A histidine on a helix of a bacterial DinB family protein marks the site explored here, with nonpolar side chains nearby and loops on its flanks. The binder is a nanobody of 125 residues. All structures come from computer models, and effects on binding are predicted by rating those modelled interfaces, not measured.

Target sequence: MASPQTPLELIAGQLDWANTNINNNLDFIPDDKLDWKPAPEAKSVLEIINHAAATVNMFTLVAAGKPQTQLVPVTNREDAKALVTQIVGAHKEAIKNLDPSELGKMVELPIGPAPLSMVAGIPVVELVNHHGQITYIQTLLGDTQSHLVLG

Starting nanobody: DVQLVESGGGLVQPGGSLRLSCAASGRTSSIIFMGWFRQAPGKAREFVVAITRRGVIYDAVSLEGRFTISRDNAKNTVYLQINSLRPEDTAVYYCASVDRRGSWILQLPEDATYWGQGTLVTVSS

The two are predicted to dock like this:
Amino acid sequence: MASPQTPLELIAGQLDWANTNINNNLDFIPDDKLDWKPAPEAKSVLEIINHAAATVNMFTLVAAGKPQTQLVPVTNREDAKALVTQIVGAHKEAIKNLDPSELGKMVELPIGPAPLSMVAGIPVVELVNHHGQITYIQTLLGDTQSHLVLG
Amino acid sequence: DVQLVESGGGLVQPGGSLRLSCAASGRTSSIIFMGWFRQAPGKAREFVVAITRRGVIYDAVSLEGRFTISRDNAKNTVYLQINSLRPEDTAVYYCASVDRRGSWILQLPEDATYWGQGTLVTVSS
């Protein structure tokens, strides 16, 4: 029997799942619809990717104790896929280096202080939420099939 | 609701400096970020710098540290000090804020909850 995952190992696996599924779903959005907006106030697929990546990057830098930086927005499918893979890899690296005994330590987020465990885990929530937005756009474009990769 | 009013724009020579102000009014207790974007003629609105209520700063790497944000929480005002001005800094500078119920970040125009009307900075060539 495999050993139970630690909390940080669980988060890392969930980040990998999100990366896999976002990357796969990007392949089912037509090239000419990557910048299509369902409504004037809604985000396109590319805007969703750029927003999600910027948000995850912020959490990664907080977890790593590093100064905030801005990512360069991507404008095409292959760069979008690479960006998601990049920010997932960076967050996994940042949380791998966390001391488990310090996961209760309070760190500063824009919305206020939060435990380091929350900083480690919120990128999963962020990516899954935005994956859901991408799949909804896929449905609006007429593709009603699940493209979910379970393993 | 929040209202943002920018001031301090004007005409300057290359190498000069300006200090822009953005005063927030209304439901200011809900603001978690304030920051600055700029829009040069014919270009998209681009991020410059933001600061949280607690003083954490997020800045654009491409601006080489020439832009410094500060905050006076008692006045609900943020300031943008722009040094070593270059002709390419010519733009309308917009103040933006993020509401507590809005985004986790203020780095893209779509993250902003409220916008000011902008203040023009012109750097003569």

Positions are numbered straight along each chain, not by an antibody scheme. Every change is in the nanobody, usually in its binding loops, CDR1, CDR2 and CDR3. Each mutant is built from and compared with the working design, the best so far, which stays as it is unless a mutant beats it.

Problem: What happens when CDR3 takes W to D at position 104, I to R at 105 and Q to N at 107?

Solution: The mutant comes out far behind in the prediction. Originally, W104 lies against the target's T55, F59, I111 and I122, and I105 against its A54, T55 and M58. Charges probably suit this largely nonpolar patch poorly, but the mutant cannot be placed reliably, and no change is tested alone.

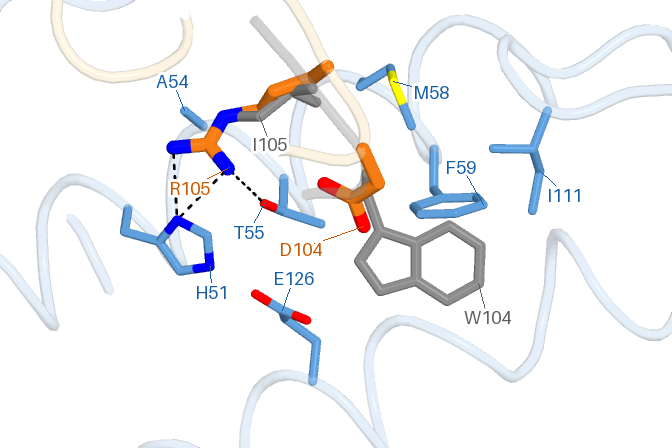
W to D at position 104 and I to R at 105 near target T55, M58 and F59, with old side chains gray, new ones orange and target residues blue. The close-ups each come from a single predicted structure, whose polar contacts are dashed; the text goes by what most predictions agree on, which may be fewer bonds.

Problem: How does W to Q at position 104 fare alone?

Solution: It is expected to hurt badly, and no dependable binding arrangement emerges. Glutamine is neutral, so the likely cost is losing tryptophan's broad ring, which covers the target's F59, I111 and I122.

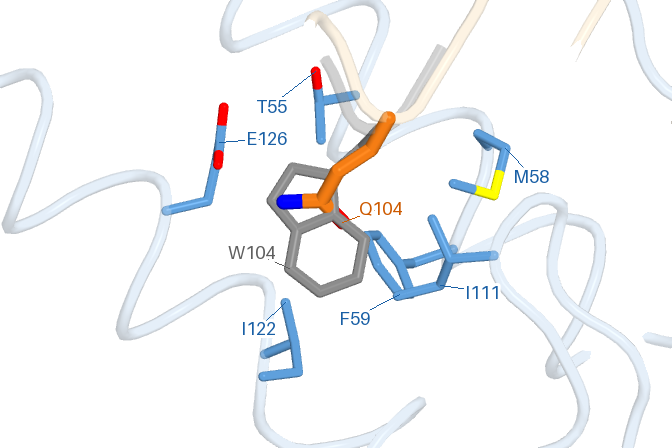
W to Q at position 104, beside target F59, I111 and I122.

Problem: What follows from D to P at position 59 in CDR2, with S to T at 103 and E to R at 110 in CDR3?

Solution: The prediction puts this mutant behind. D59 and S103 only graze the target, while E110 touches target K43 and sits near the like-charged E47. Arginine might relieve that repulsion but would meet a positive lysine. With the mutant's placement uncertain, the cause stays open.

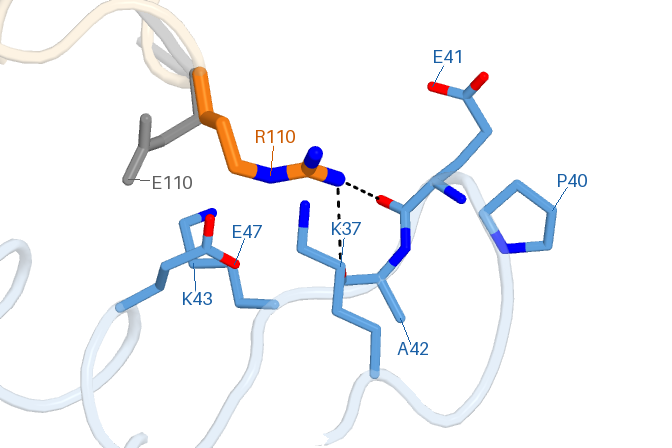
E to R at position 110, near target K43 and E47.

Problem: What if CDR2 takes T to S at position 52, R to K at 54 and I to T at 57?

Solution: This mutant comes out ahead in the prediction and becomes the working design. S52 keeps threonine's contact with target P110 and adds a hydrogen bond to its backbone. K54 trades arginine's salt bridge with target E108 for packing against P110 and G112, while T57 stays peripheral. Nanobody V56 also gains contact with target Q68 and P110, so a closer fit to these loops may explain the gain.

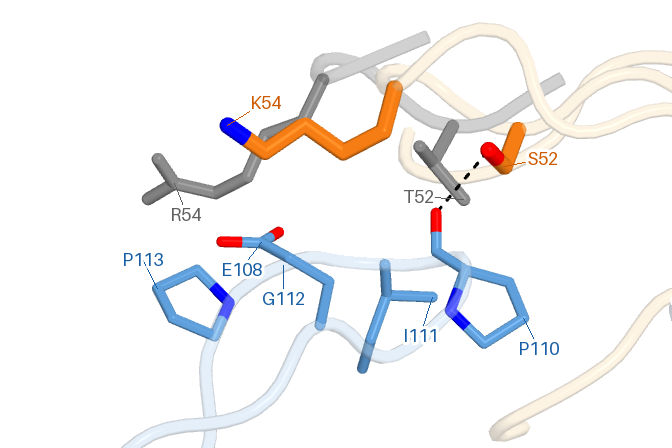
R to K at position 54 and T to S at 52, along target E108 to P113.

Problem: How does CDR3 respond to R to P at position 100, G to N at 102 and S to A at 103?

Solution: The changes are expected to help, and all carry forward. Position 100 makes no lasting contact before or after, and N102 and A103 merely brush target H51. Nanobody W104 shifts from target T55 and I111 to I122. Contacts do not explain the gain, though replacing glycine and adding proline might stiffen the loop usefully.

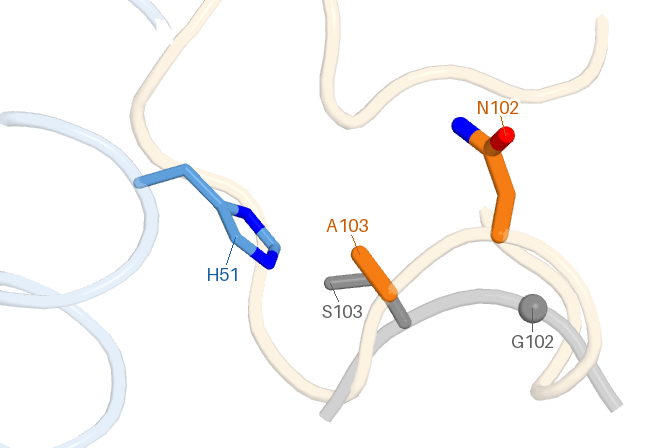
S to A at position 103 and G to N at 102, near target H51.

Problem: What comes of I to F at position 105, E to D at 110 and D to S at 111?

Solution: Predicted binding falls far behind, with no trustworthy fit to inspect. In the working design, I105 touches target M58, E110 touches K43 and E47, and D111 hydrogen-bonds to H51. Added bulk at 105 or shorter reach at the other positions could disturb these pairings.

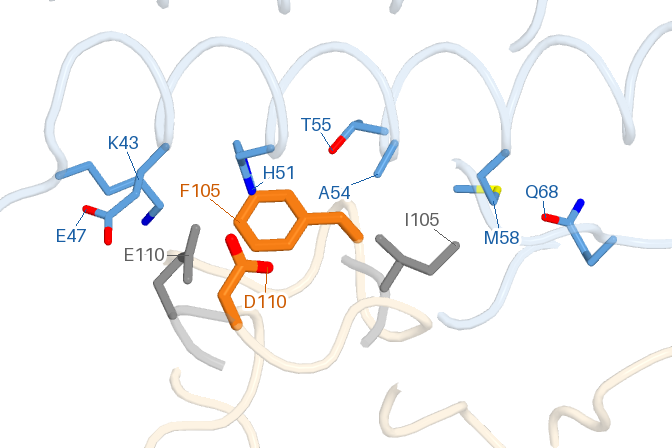
E to D at position 110 and I to F at 105, with target K43, E47 and M58.

Problem: What about I to N at position 32 in CDR1, with V to K at 56 and E to K at 110?

Solution: Together they are expected to hurt greatly. I32 rests on target I111, and V56 on Q68 and P110, so polar replacements may spoil that packing. The charge beside target K43 also reverses. The model cannot settle where this mutant sits, so these remain guesses.

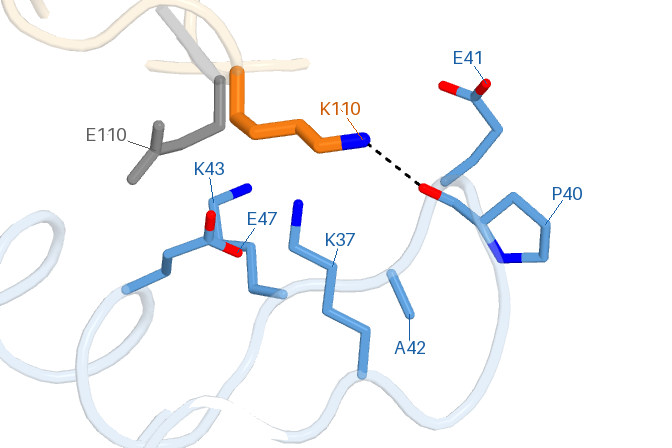
E to K at position 110, beside target K43 and E47.

Problem: What does I to F at position 105 do by itself?

Solution: It lands far behind in the prediction. Phenylalanine keeps the contact with target M58 and adds A54, but nanobody L108 loses target P73. The ring is nonpolar yet perhaps too large, nudging CDR3 out of place.

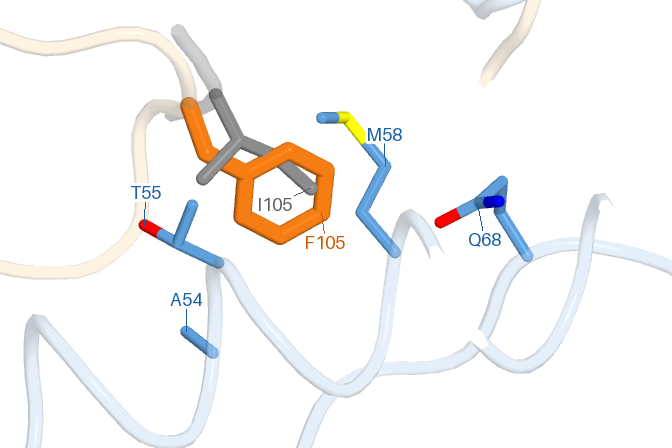
I to F at position 105, facing target A54, T55 and M58.

Problem: How do K to R at position 54, Q to D at 107 and E to K at 110 fare together?

Solution: A large loss is predicted, and the mutant's placement is unreliable. K54 packs along target P110 to G112, and Q107 hydrogen-bonds to the backbone of target T69 and L71. Aspartate is shorter and lacks glutamine's amide donor, a possible cause that cannot be separated from the restored arginine or the charge reversal.

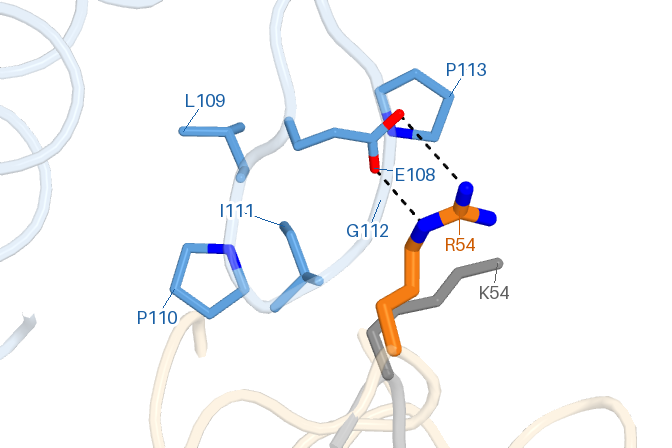
K to R at position 54, along target E108 to P113.

Problem: What results from K to P at position 54, A to M at 103 and L to F at 108?

Solution: This mutant comes out behind in the prediction. P54 keeps target P110 but loses I111 and G112, and M103 finds no stable partner. F108 touches target A54 in place of H51, retaining N50 and P73. Nanobody W104 gains packing, but V56 and Y58 leave target Q68, and the losses apparently weigh more.

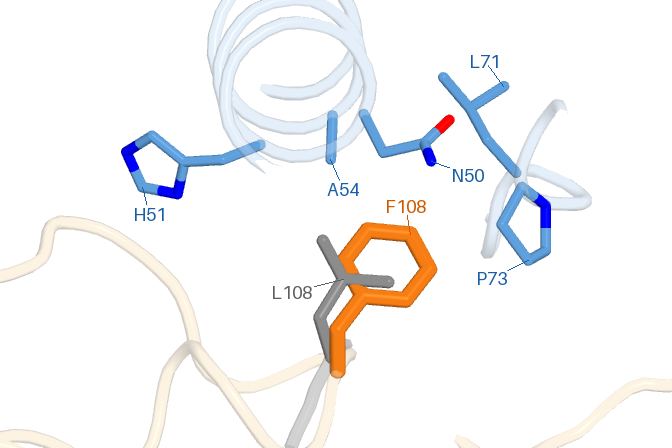
L to F at position 108, among target N50, H51, A54 and P73.

Problem: What if F to D at position 33 in CDR1 joins S to I at 52 and K to P at 54?

Solution: The combination is expected to hurt. Where F33 covers target P110 and I111, aspartate only skims P110. I52 still touches that proline but has no hydroxyl for the backbone hydrogen bond, and P54 loses steady contact. The hold on this target loop probably loosens.

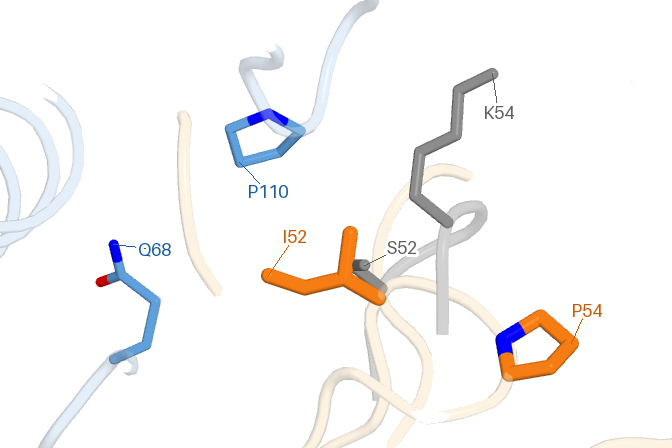
K to P at position 54 and S to I at 52 near target P110, with the old nanobody overlaid on the new pose.

Problem: What happens with N to K at position 102, I to V at 105 and A to V at 112, all in CDR3?

Solution: The prediction places this mutant ahead, making it the working design. V105 touches target A54 as well as M58, and nanobody W104 gains target M58 and I111, although S52 loses its hydrogen bond. K102 only grazes target H51, and position 112 stays out of steady contact. Smaller valine at 105 may let the loop seat better, but the credit belongs to the group.

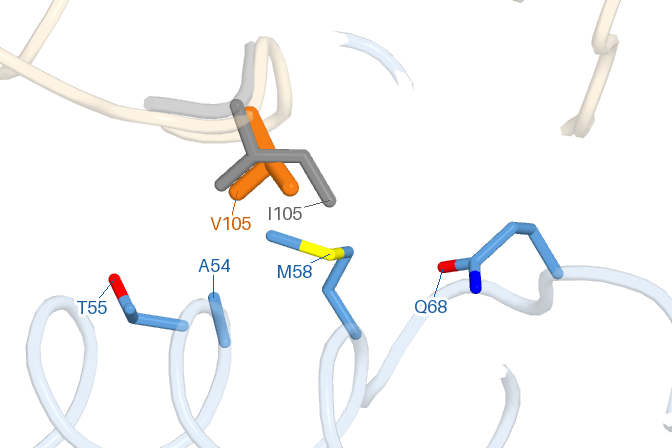
I to V at position 105, facing target A54 and M58.

Problem: How does the design take I to W at position 32, A to L at 103 and L to Q at 108?

Solution: It drops far behind in the prediction, and no convincing complex forms. L108 packs against target N50, H51 and P73, which polar glutamine may do less well. Extra bulk beside target I111 (position 32) or H51 (position 103) could also interfere.

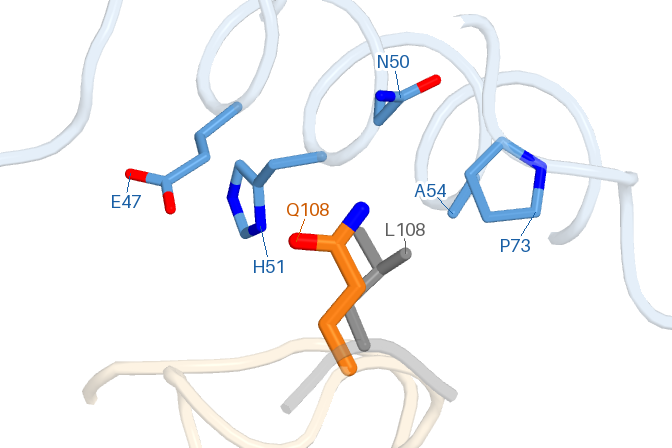
L to Q at position 108, near target N50, H51 and P73.

Problem: What is the effect of D to M at position 59, A to V at 103 and D to E at 111?

Solution: These changes are expected to hurt substantially. Yet E111 preserves aspartate's salt bridge with target K43 and hydrogen bond with H51, while M59 stays marginal and V103 drifts from H51. Elsewhere, nanobody Y58 loses target T69, and V61 loses its backbone hydrogen bond to Q70. The contacts do not clearly account for so large a drop.

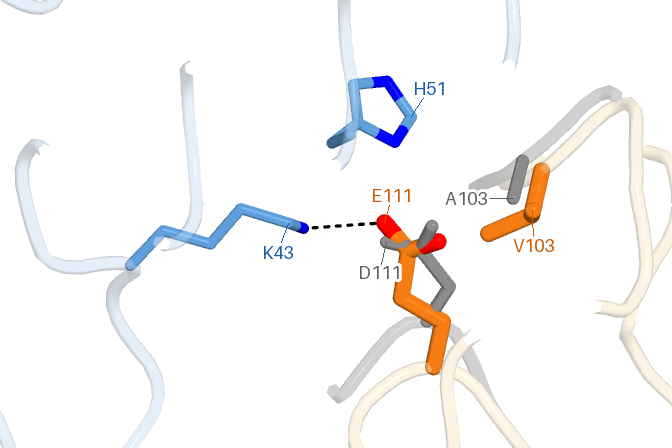
D to E at position 111 and A to V at 103, with target K43 and H51.

Problem: What follows from Y to D at position 58, D to Y at 59 and L to V at 108?

Solution: The mutant trails far behind in the prediction. Y58 lies on target Q68 and T69, which aspartate hardly reaches, and Y59 makes no lasting contact. V108 loses leucine's packing on target N50, H51 and P73. Shorter side chains at 58 and 108 probably leave gaps.

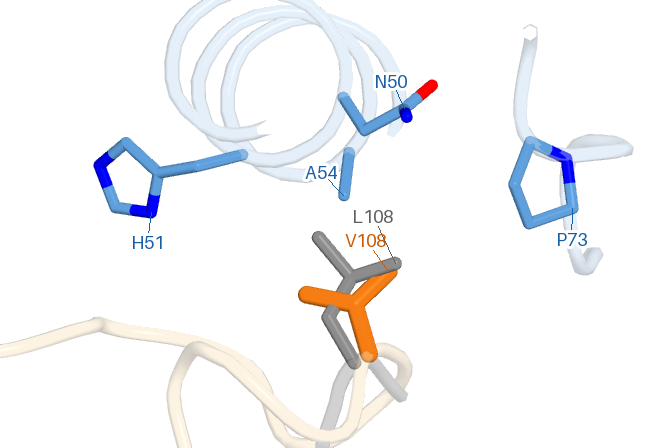
L to V at position 108, opposite target N50, H51 and P73.

Problem: How does D to Y at position 111 fare alone?

Solution: It is expected to hurt severely, leaving no reliable placement. Aspartate's small, negative side chain pairs with both K43 and H51 of the target. Tyrosine cannot form the salt bridge, and its ring may crowd the site.

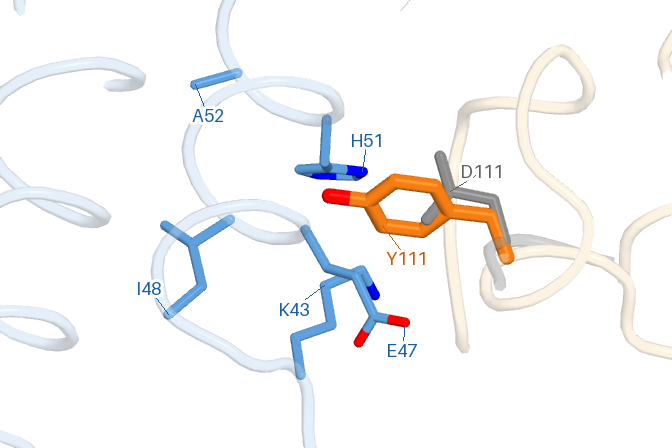
D to Y at position 111 near target K43 and H51, with the mutant overlaid on the earlier design's pose.

Problem: What does D to G at position 59 do alone?

Solution: It comes out ahead in the prediction and joins the working design. Both residues scarcely touch target Q70, so contacts offer no explanation. Glycine's backbone freedom may help CDR2 settle.

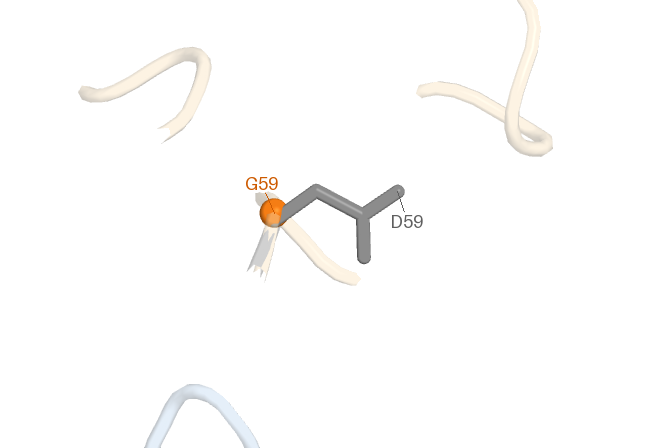
D to G at position 59, with no target residue close enough to draw.

Problem: What about Y to W at position 58?

Solution: The change is expected to hurt. Tryptophan keeps target Q68 but exchanges T69 for P110, while nanobody V56 loses target Q68 and I32 loses I111. The larger ring may displace its neighbours.

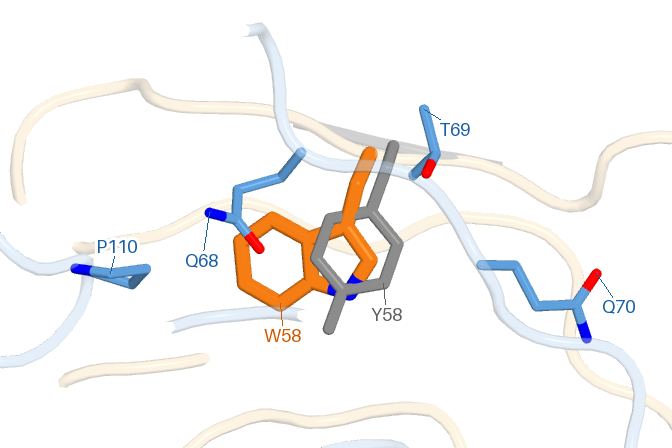
Y to W at position 58, among target Q68, T69 and P110.

The best design overall is the one that gains G59. Also carrying S52, K54, T57, P100, K102, A103, V105 and V112, it comes out far ahead of the start in the prediction, with a confidently modelled interface.

Final nanobody: DVQLVESGGGLVQPGGSLRLSCAASGRTSSIIFMGWFRQAPGKAREFVVAISRKGVTYGAVSLEGRFTISRDNAKNTVYLQINSLRPEDTAVYYCASVDPRKAWVLQLPEDVTYWGQGTLVTVSS

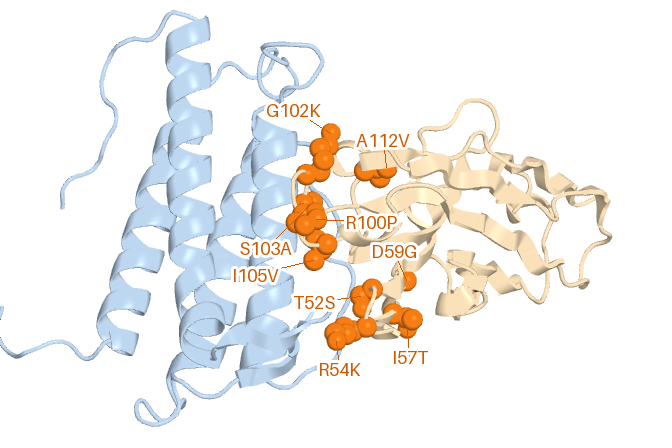
The final complex, with the target pale blue, the nanobody pale orange and side chains that differ from the start as orange spheres.

Against this target, the predictions favor nonpolar side chains of the right size on the helical surface: tryptophan at nanobody position 104 over target M58 and F59, a compact valine at 105 against A54 and M58, and leucine at 108 against N50, H51 and P73. Beside them, they favor aspartate at 111 to pair with target K43 and H51.

On the target's loops, the favored design sets nanobody I32 and F33 against target I111, a small hydroxyl at 52 against the P110 backbone, and K54 along P110 to G112. Its V56 and Y58 meet target Q68, its Q107 hydrogen-bonds to the L71 backbone, and glycine is preferred at 59.

Single changes give the clearest predicted warnings: avoid glutamine at 104, phenylalanine at 105, tyrosine at 111 and tryptophan at 58. Proline at 54, a positive charge at 110 and replacements for L108 also fall behind, but only alongside other changes, so those cautions are less certain.